The target was small ribosomal subunit protein uS17c from Magnoliopsida.

Target sequence: MKPVIGMVVSNKMQKSVVVAVDHLFHHKLYNRYVKRTSKFMAHDENNECNIGDRVRLDPSRPLSKRKHWVVAEILKKARIYVPPSAKSSESSTNA

Starting antibody Fv: VH: EVQLVESGAEVVKPGASVKMSCKASGYTFTSYFMHWIKQTPGQGLEWIGAIYPKNGFTSYTQKFKVKATLTSDKSSSTAYMQLSSLTSEDSAVYFCARTELTPPFYLDYWGQGTSVTVSS VL: DIVMTQSPASLTVSLGQRATISCRASKSFDESNSEYLHWYQQRPGQPPKLLIYLADLLESGVPARFNGSGSGTDFTLNIHPVEEEDAATYYCQHYDNMRLTFGSGTKLEIK

A model of the two together, with the target as the first chain:
């Protein structure tokens, strides 16, 4: 198994995250490759991942029944949500 | 470690066909898409199409559907492109390059290019 | 079909200055696909080499003076400060639905 890149979609559990990963799927009926998204559970030892982070997952030995991946690197942190204040949110919208 | 070695330069006459090769090493040939890209002076890079050697799947840009034929040989880890009915517009450098089936979907390794010159 | 247009087609920049190259798609991408935009550097006589992937992530070994940004249909490559070795042609490339589309290319010259 190879490392994959995905986006964190859940971080509700201790030391575990759910990561959405795109891949090409062979649609045999139409003989085409289409993009498909699967969700993987991955180990996050230090609870560092937030929803929206882009991460690299390395394959690992089964850590649990559903957890066969480890977060190897956070490639890009999600934008920190800043509660709407009049200027910063409206400036982004107006720009 | 990963290498894509293309066949040598070709000088051919209009109306002929040419078949070039891209020999892969240092990875599992059948696990990656192999792409072909045309480069002409002043025109830049054009994607021709791709082949998946595991099952022989091919996909082409419409412009190249009649011009180009992609094949591969799993036993020699070699991808091939044949260009037919050559004209001066086919004179170019042709690259092979690979992508994974998962993100980021970029061309991570490229061959050195095969120069094709069509002259009368 | 999506056309990727780069501007300028060529530029000449003094050593140490900033080079700015833009890449624009002719149609909007689905937001989940907009991130599959990559930048390549091609020096004369060489194949293209990956520089930036997923719009703004540097490939291993690429100097920090290269910076990618953008989303949707508009993307930018910045080089600051420009070095002699940066003289090359730069291409953006987008992946969508098993199709690869290259930008029109930008030639950077150093004076």
């Amino acid at each position: 198994m190879k490392p994959v890149i995905g986006m964190v979609v859940s971080n509700k559990m201790q030391k575990s995250v759910v990561v959405a990963v795109d891949h090409l799927f062979h649609h045999k009926l139409y003989n085409r490759y289409v993009k498909r998204t699967s969700k993987f559970m991955a180990h996050d030892e230090n609870n560092e991942c937030n929803i929206g982070d882009r991460v690299r997952l390395d394959p690992s030995r089964p850590l649990s029944k559903r957890k066969h991946w480890v977060v190897a690197e956070i490639l890009k942190k999600a934008r920190i949500y800043v509660p709407p204040s009049a200027k910063s949110s409206e400036s982004s919208t107006n720009a | 470690e990963v290498q894509l070695v293309e066949s040598g330069a070709e000088v051919v006459k209009p109306g002929a066909s040419v078949k070039m090769s891209c020999k892969a090493s240092g990875y599992t040939f059948t696990s990656y898409f192999m792409h072909w890209i045309k480069q002409t002076p002043g025109q830049g890079l054009e994607w021709i199409g791709a082949i998946y050697p595991k099952n022989g799947f091919t996909s082409y840009t419409q412009k190249f559907k009649v011009k180009a034929t992609l094949t591969s040989d799993k036993s020699s880890s070699t991808a091939y492109m044949q260009l037919s009915s050559l004209t001066s517009e086919d004179s170019a450098v042709y690259f092979c390059a690979r992508t994974e089936l998962t993100p980021p979907f970029y061309l991570d390794y490229w061959g050195q290019g095969t120069s094709v010159t069509v002259s009368s | 079909d999506i056309v990727m247009t780069q501007s300028p087609a060529s530029l000449t920049v003094s050593l140490g200055q900033r080079a700015t190259i833009s890449c624009r798609a002719s149609k909007s991408f689905d937001e989940s696909n907009s991130e599959y935009l990559h930048w390549y550097q091609q020096r004369p006589g060489q194949p293209p080499k990956l520089l930036i992937y997923l719009a703004d992530l540097l490939e291993s070994g690429v100097p920090a003076r290269f910076n990618g940004s953008g989303s949707g249909t508009d993307f930018t490559l910045n080089i600051h400060p420009v070095e002699e070795e940066d003289a090359a042609t730069y291409y953006c490339q987008h992946y969508d639905n098993m199709r690869l589309t290259f930008g029109s290319g930008t030639k950077l010259e150093i004076k």

All structures and outcomes here came from computer models assessed where the two proteins meet, not from measurements.

The first variant, L:Y36→S, underperformed the starting design in silico and was dropped. (H: and L: mark the heavy and light chains, each numbered sequentially; unprefixed residues are the target's.) The tyrosine, in CDR-L1, had hydrogen-bonded to D22, whereas the serine version could not be placed reliably against the target. Serine also has a hydroxyl, but probably held it too close to the backbone to do the same job.

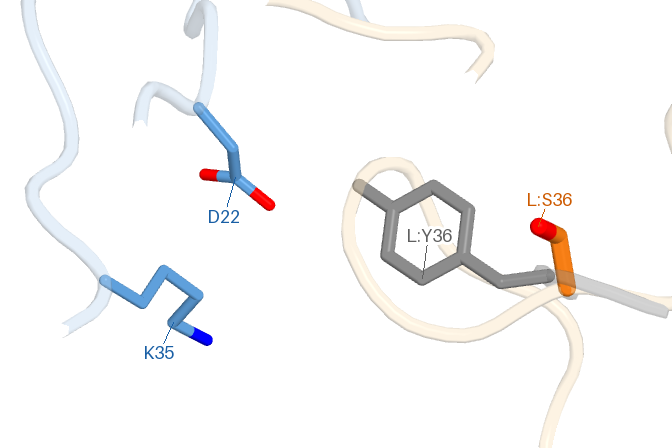
L:Y36→S near D22 and K35, with the old side chain in gray, the new one in orange and target residues in blue. Here and below, any dashes link polar atoms that lie close in one sampled model; some don't hold up in repeat predictions, and the text doesn't count them.

L:Y53→R was predicted to diminish binding. This framework tyrosine only grazed I5 and L75, as did the arginine. Some contacts formed elsewhere, but H:L101 lost its packing and backbone hydrogen bond with L24, and H:F33 let go of Y33. The cost may therefore have been indirect.

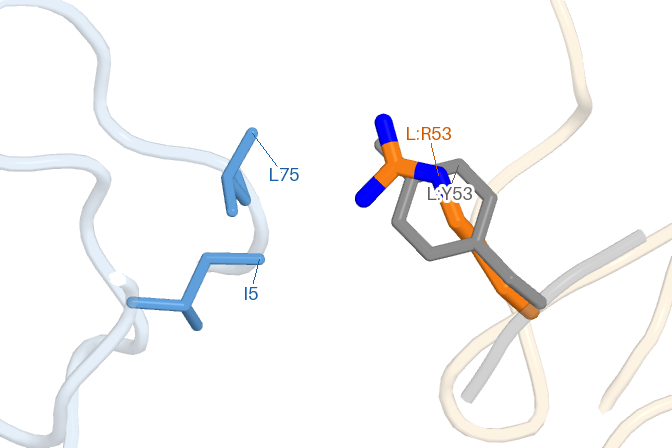
L:Y53→R beside I5 and L75.

With H:F57→Y, predicted binding stayed about the same, and the starting design remained the current lead. Either ring at this CDR-H2 position lay against N31, R32 and Y33, so the added hydroxyl seemed to contribute little.

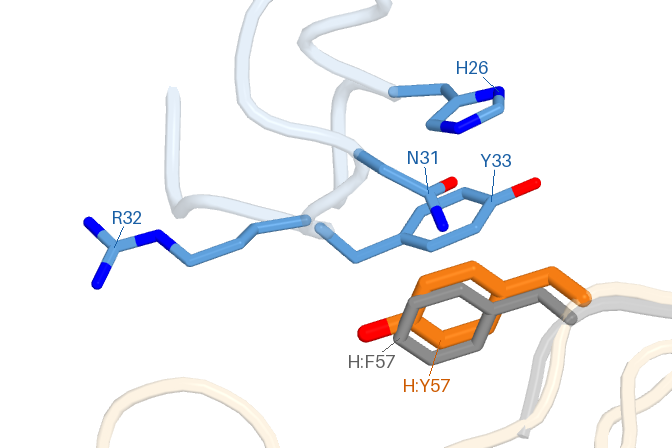
H:F57→Y with H26, N31, R32 and Y33.

H:Y52→M outperformed the starting design in silico and became the current lead. Also in CDR-H2, the methionine rested against Y33 just as the tyrosine had, while L:D56 lost its packing with K76. A flexible, sulfur-containing side chain can fit well against an aromatic ring, but the contacts themselves did not explain the gain.

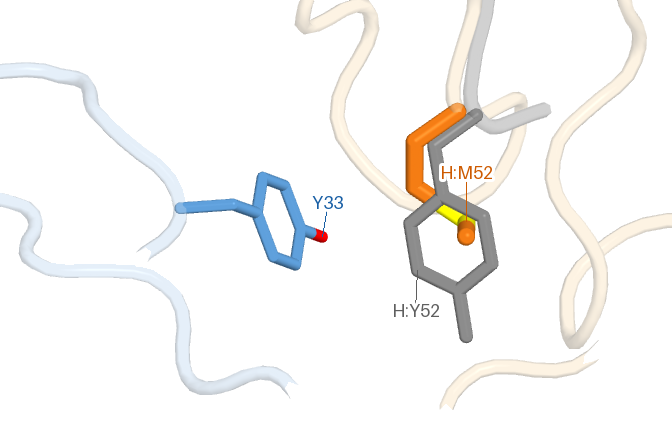
H:Y52→M next to Y33.

Adding L:N33→W gave what was expected to be a stronger binder, and the edit was carried forward. The asparagine in CDR-L1 had hydrogen-bonded to K35; the tryptophan instead leaned on both K35 and L24. Its broad ring could cover leucine and the nonpolar stem of lysine, which plausibly outweighed the lost bond.

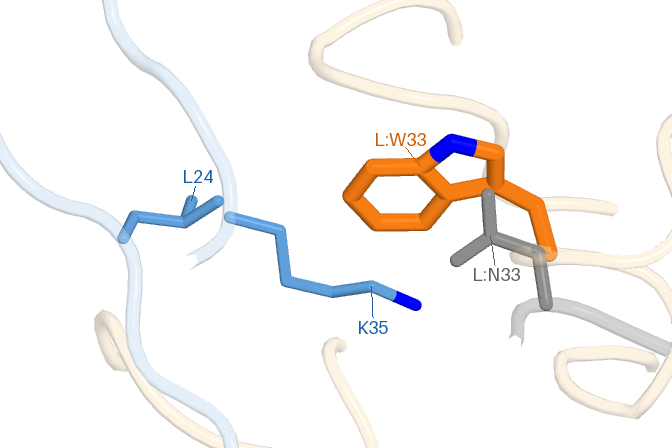
L:N33→W with L24 and K35.

L:Y53→I badly underperformed the current lead in silico. The tyrosine's faint touch on I5 and L75 gave way to no consistent contact, although neighboring L:L54 settled against R54. Isoleucine may have been too short, but losing so light a contact hardly accounted for so large a drop.

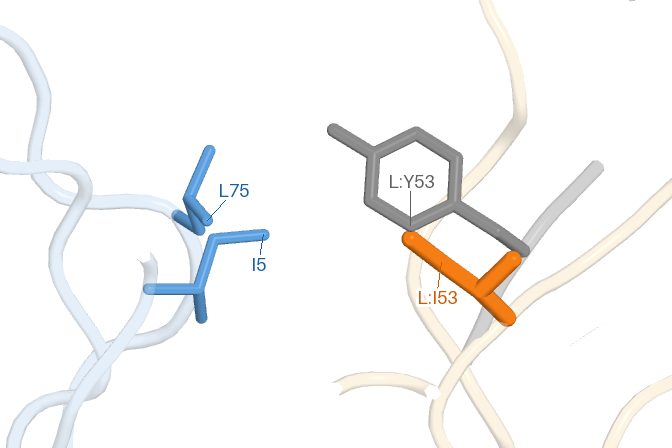
L:Y53→I alongside I5 and L75.

In CDR-L3, L:R99→S made no real difference to predicted binding and was not kept. Neither residue engaged the target consistently, which fit the neutral result. Elsewhere, L:E35 came close to the similarly negative D22, with no evident net penalty.

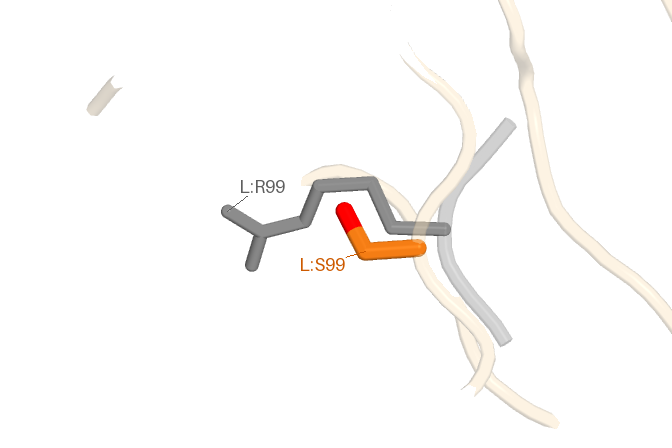
L:R99→S, with no target residue near enough to be drawn.

The L:D56→F variant was expected to be a weaker binder. The aspartate in CDR-L2 had formed a salt bridge with K76. Phenylalanine could only rest against that lysine, and L:L57 lost its own contact with it. Nonpolar bulk was apparently a poor substitute for the opposite charge.

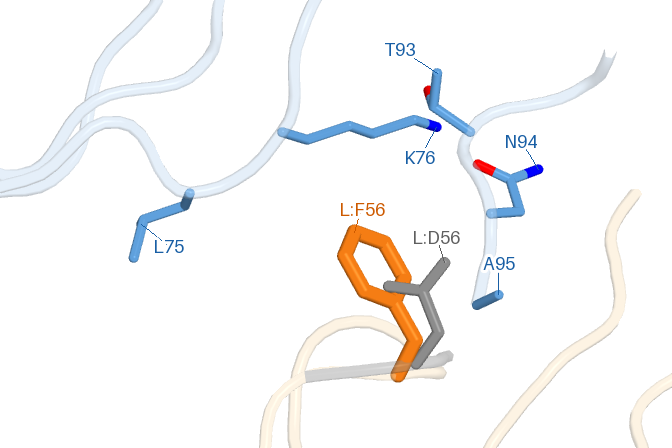
L:D56→F with L75, K76 and the target's tail residues T93, N94 and A95.

L:L54→N was predicted to diminish binding sharply. Both residues at this CDR-L2 position made a backbone hydrogen bond to K76, so the visible changes lay in CDR-L1. There L:W33 gained contact with D22, but L:S32 lost a backbone hydrogen bond to K35 and L:E35 lost its salt bridge with R54. The leucine may have helped hold the neighboring loop in position.

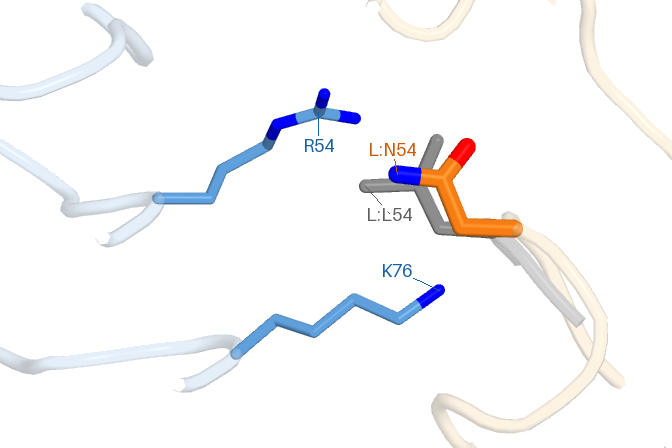
L:L54→N near R54 and K76.

L:N97→G performed on a par with the current lead in silico and was set aside. Asparagine and glycine alike merely brushed Y33 from CDR-L3, suggesting that the side chain mattered little. L:Y95 picked up L24, while L:L57 slipped off K76.

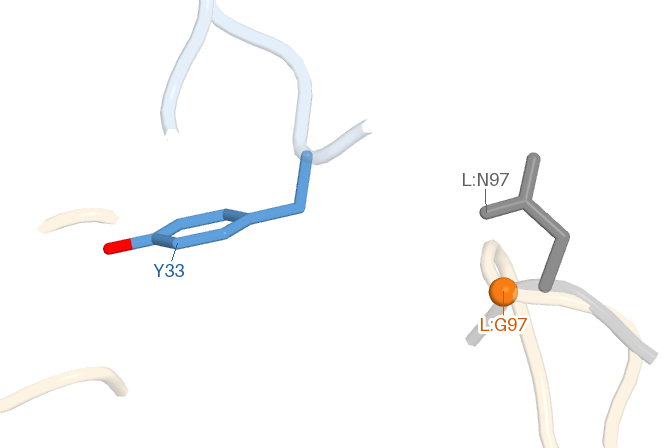
L:N97→G beside Y33.

Another framework edit, L:Y53→D, was expected to make a weaker binder. Aspartate did not maintain even the tyrosine's marginal contact with I5 and L75, and L:L57 again parted from K76. A short, charged side chain seemed ill suited to these nonpolar neighbors, though the positive and nonpolar replacements had also lost ground.

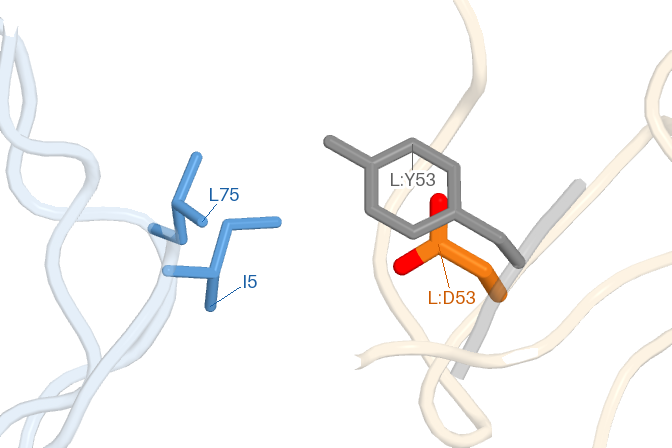
L:Y53→D with I5 and L75.

H:P103→L left predicted binding essentially unchanged, so the proline stayed. From CDR-H3, proline had rested against D22. Leucine kept that contact, reached I5 and formed a backbone-to-backbone hydrogen bond with D22, perhaps using the amide hydrogen that proline lacks. H:F105 also gained D22 and H23, and L:Y36 gained a hydrogen bond to D22. The contacts did not reveal why these additions brought no benefit.

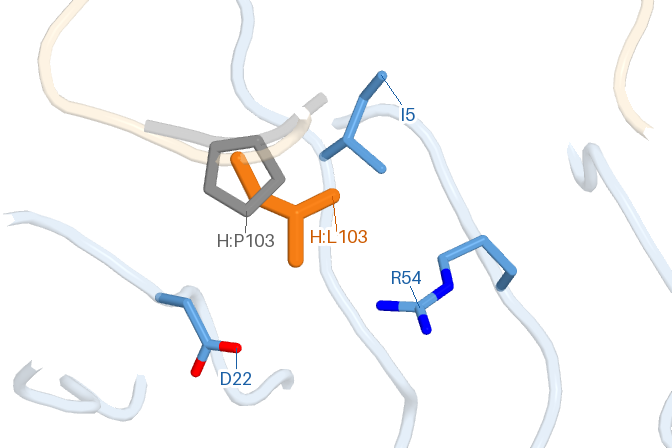
H:P103→L among I5, D22 and R54.

Back in CDR-L2, L:L57→Y underperformed in silico. The leucine had nestled against L75 and K76; tyrosine did likewise and added hydrogen bonding to their backbone. Nothing in those contacts explained the decline, although the larger ring may have fit less comfortably.

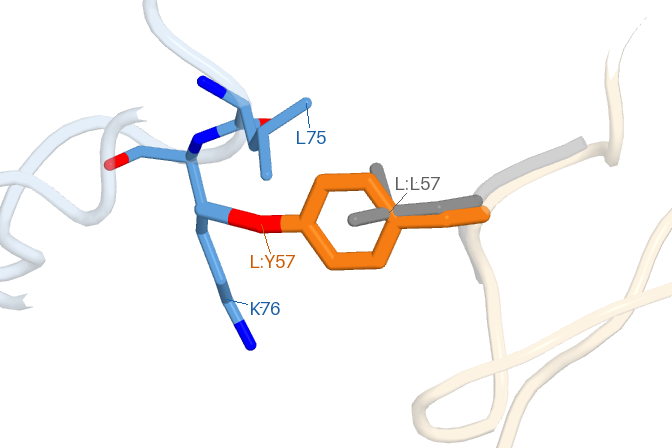
L:L57→Y against L75 and K76.

The variant carrying H:F33→Y was expected to be a much weaker binder. The phenylalanine in CDR-H1 had sat against L24 and Y33, but with tyrosine the model found no trustworthy arrangement of the complex. One possible reading was that this spot had no room or bonding partner for a hydroxyl, unlike the tolerant H:F57 site.

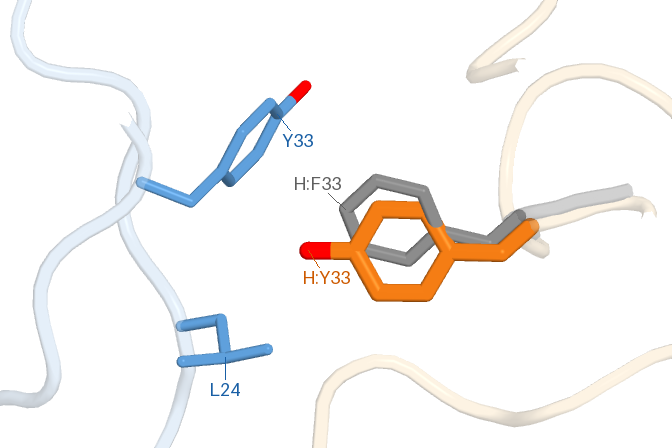
H:F33→Y with L24 and Y33.

H:P103→M was predicted to boost binding, and this variant took over as the current lead. Like leucine, methionine added I5 and the backbone hydrogen bond with D22 to proline's packing, and H:F105 again gained D22 and H23. Unlike leucine, it also reached V21, so its longer, unbranched side chain may have made the difference. The surroundings shifted too: L:W33 traded K35 for G6, H:L101 stopped packing against L24, and L:S32 lost its backbone hydrogen bond to K35.

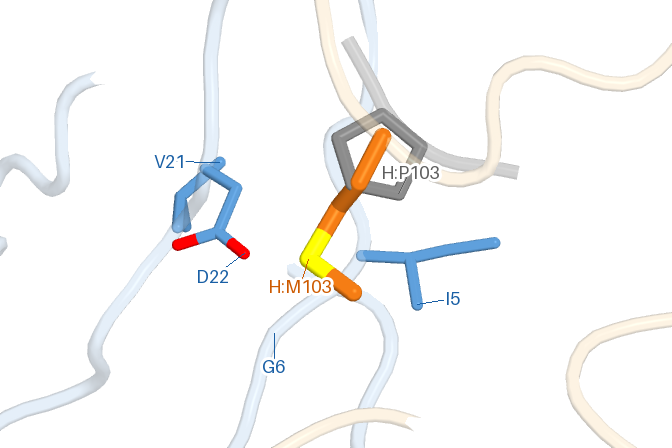
H:P103→M with I5, G6, V21 and D22.

Tried again on this background, L:Y53→I underperformed the current lead in silico and was discarded. The tyrosine now rested squarely against I5, which isoleucine only skimmed. Salt bridges appeared between H:E100 and K2 and between L:E35 and R54, but L:W33 lost A20 and D22, and L:L57 lost R54. Across all the replacements, the pattern suggested that the tyrosine supported the surrounding interface as well as touching the target.

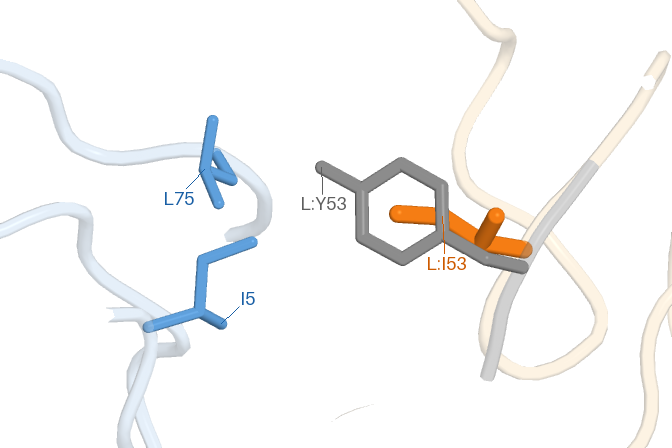
L:Y53→I on the H:M103 background, near I5 and L75.

The best design overall combined H:Y52→M, L:N33→W and H:P103→M. It was expected to be a far stronger binder than the starting antibody, and its interface was modelled with confidence.

Final sequence: VH: EVQLVESGAEVVKPGASVKMSCKASGYTFTSYFMHWIKQTPGQGLEWIGAIMPKNGFTSYTQKFKVKATLTSDKSSSTAYMQLSSLTSEDSAVYFCARTELTMPFYLDYWGQGTSVTVSS VL: DIVMTQSPASLTVSLGQRATISCRASKSFDESWSEYLHWYQQRPGQPPKLLIYLADLLESGVPARFNGSGSGTDFTLNIHPVEEEDAATYYCQHYDNMRLTFGSGTKLEIK

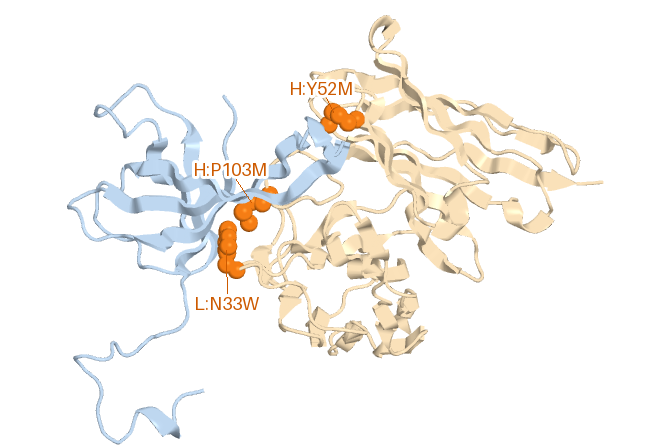
The whole final complex, with the target in pale blue, the binder in pale orange and side chains that differ from the start as orange spheres.

For this target, the predictions favored nonpolar coverage of its strands, supported by well-placed polar contacts. Around L24 and Y33, that meant phenylalanine at H:33 and methionine at H:52, with either phenylalanine or tyrosine at H:57. Along V21 to L24, CDR-H3 paired with the target's backbone through H:L101 and H:M103, whose long, flexible side chain also reached I5, while H:F105 covered D22, H23 and L24.

On the light chain, the models preferred a large aromatic at L:33, where tryptophan ended up against G6, M7, A20 and D22. They also favored tyrosine at L:36 to hydrogen-bond with D22, tyrosine at L:53 beside I5, and leucines at L:54 and L:57. Facing the basic R54 and K76, the preference was for a negative charge at L:56.

The predictions argued against adding a hydroxyl at H:33, shortening L:36, replacing the tyrosine at L:53, putting asparagine at L:54, or introducing rings at L:56 and L:57. The edits at L:97 and L:99 mattered little. Extra hydrogen bonds alone did not guarantee better predicted binding, and every edit that was kept introduced a sizeable, mostly nonpolar side chain at a position already touching the target.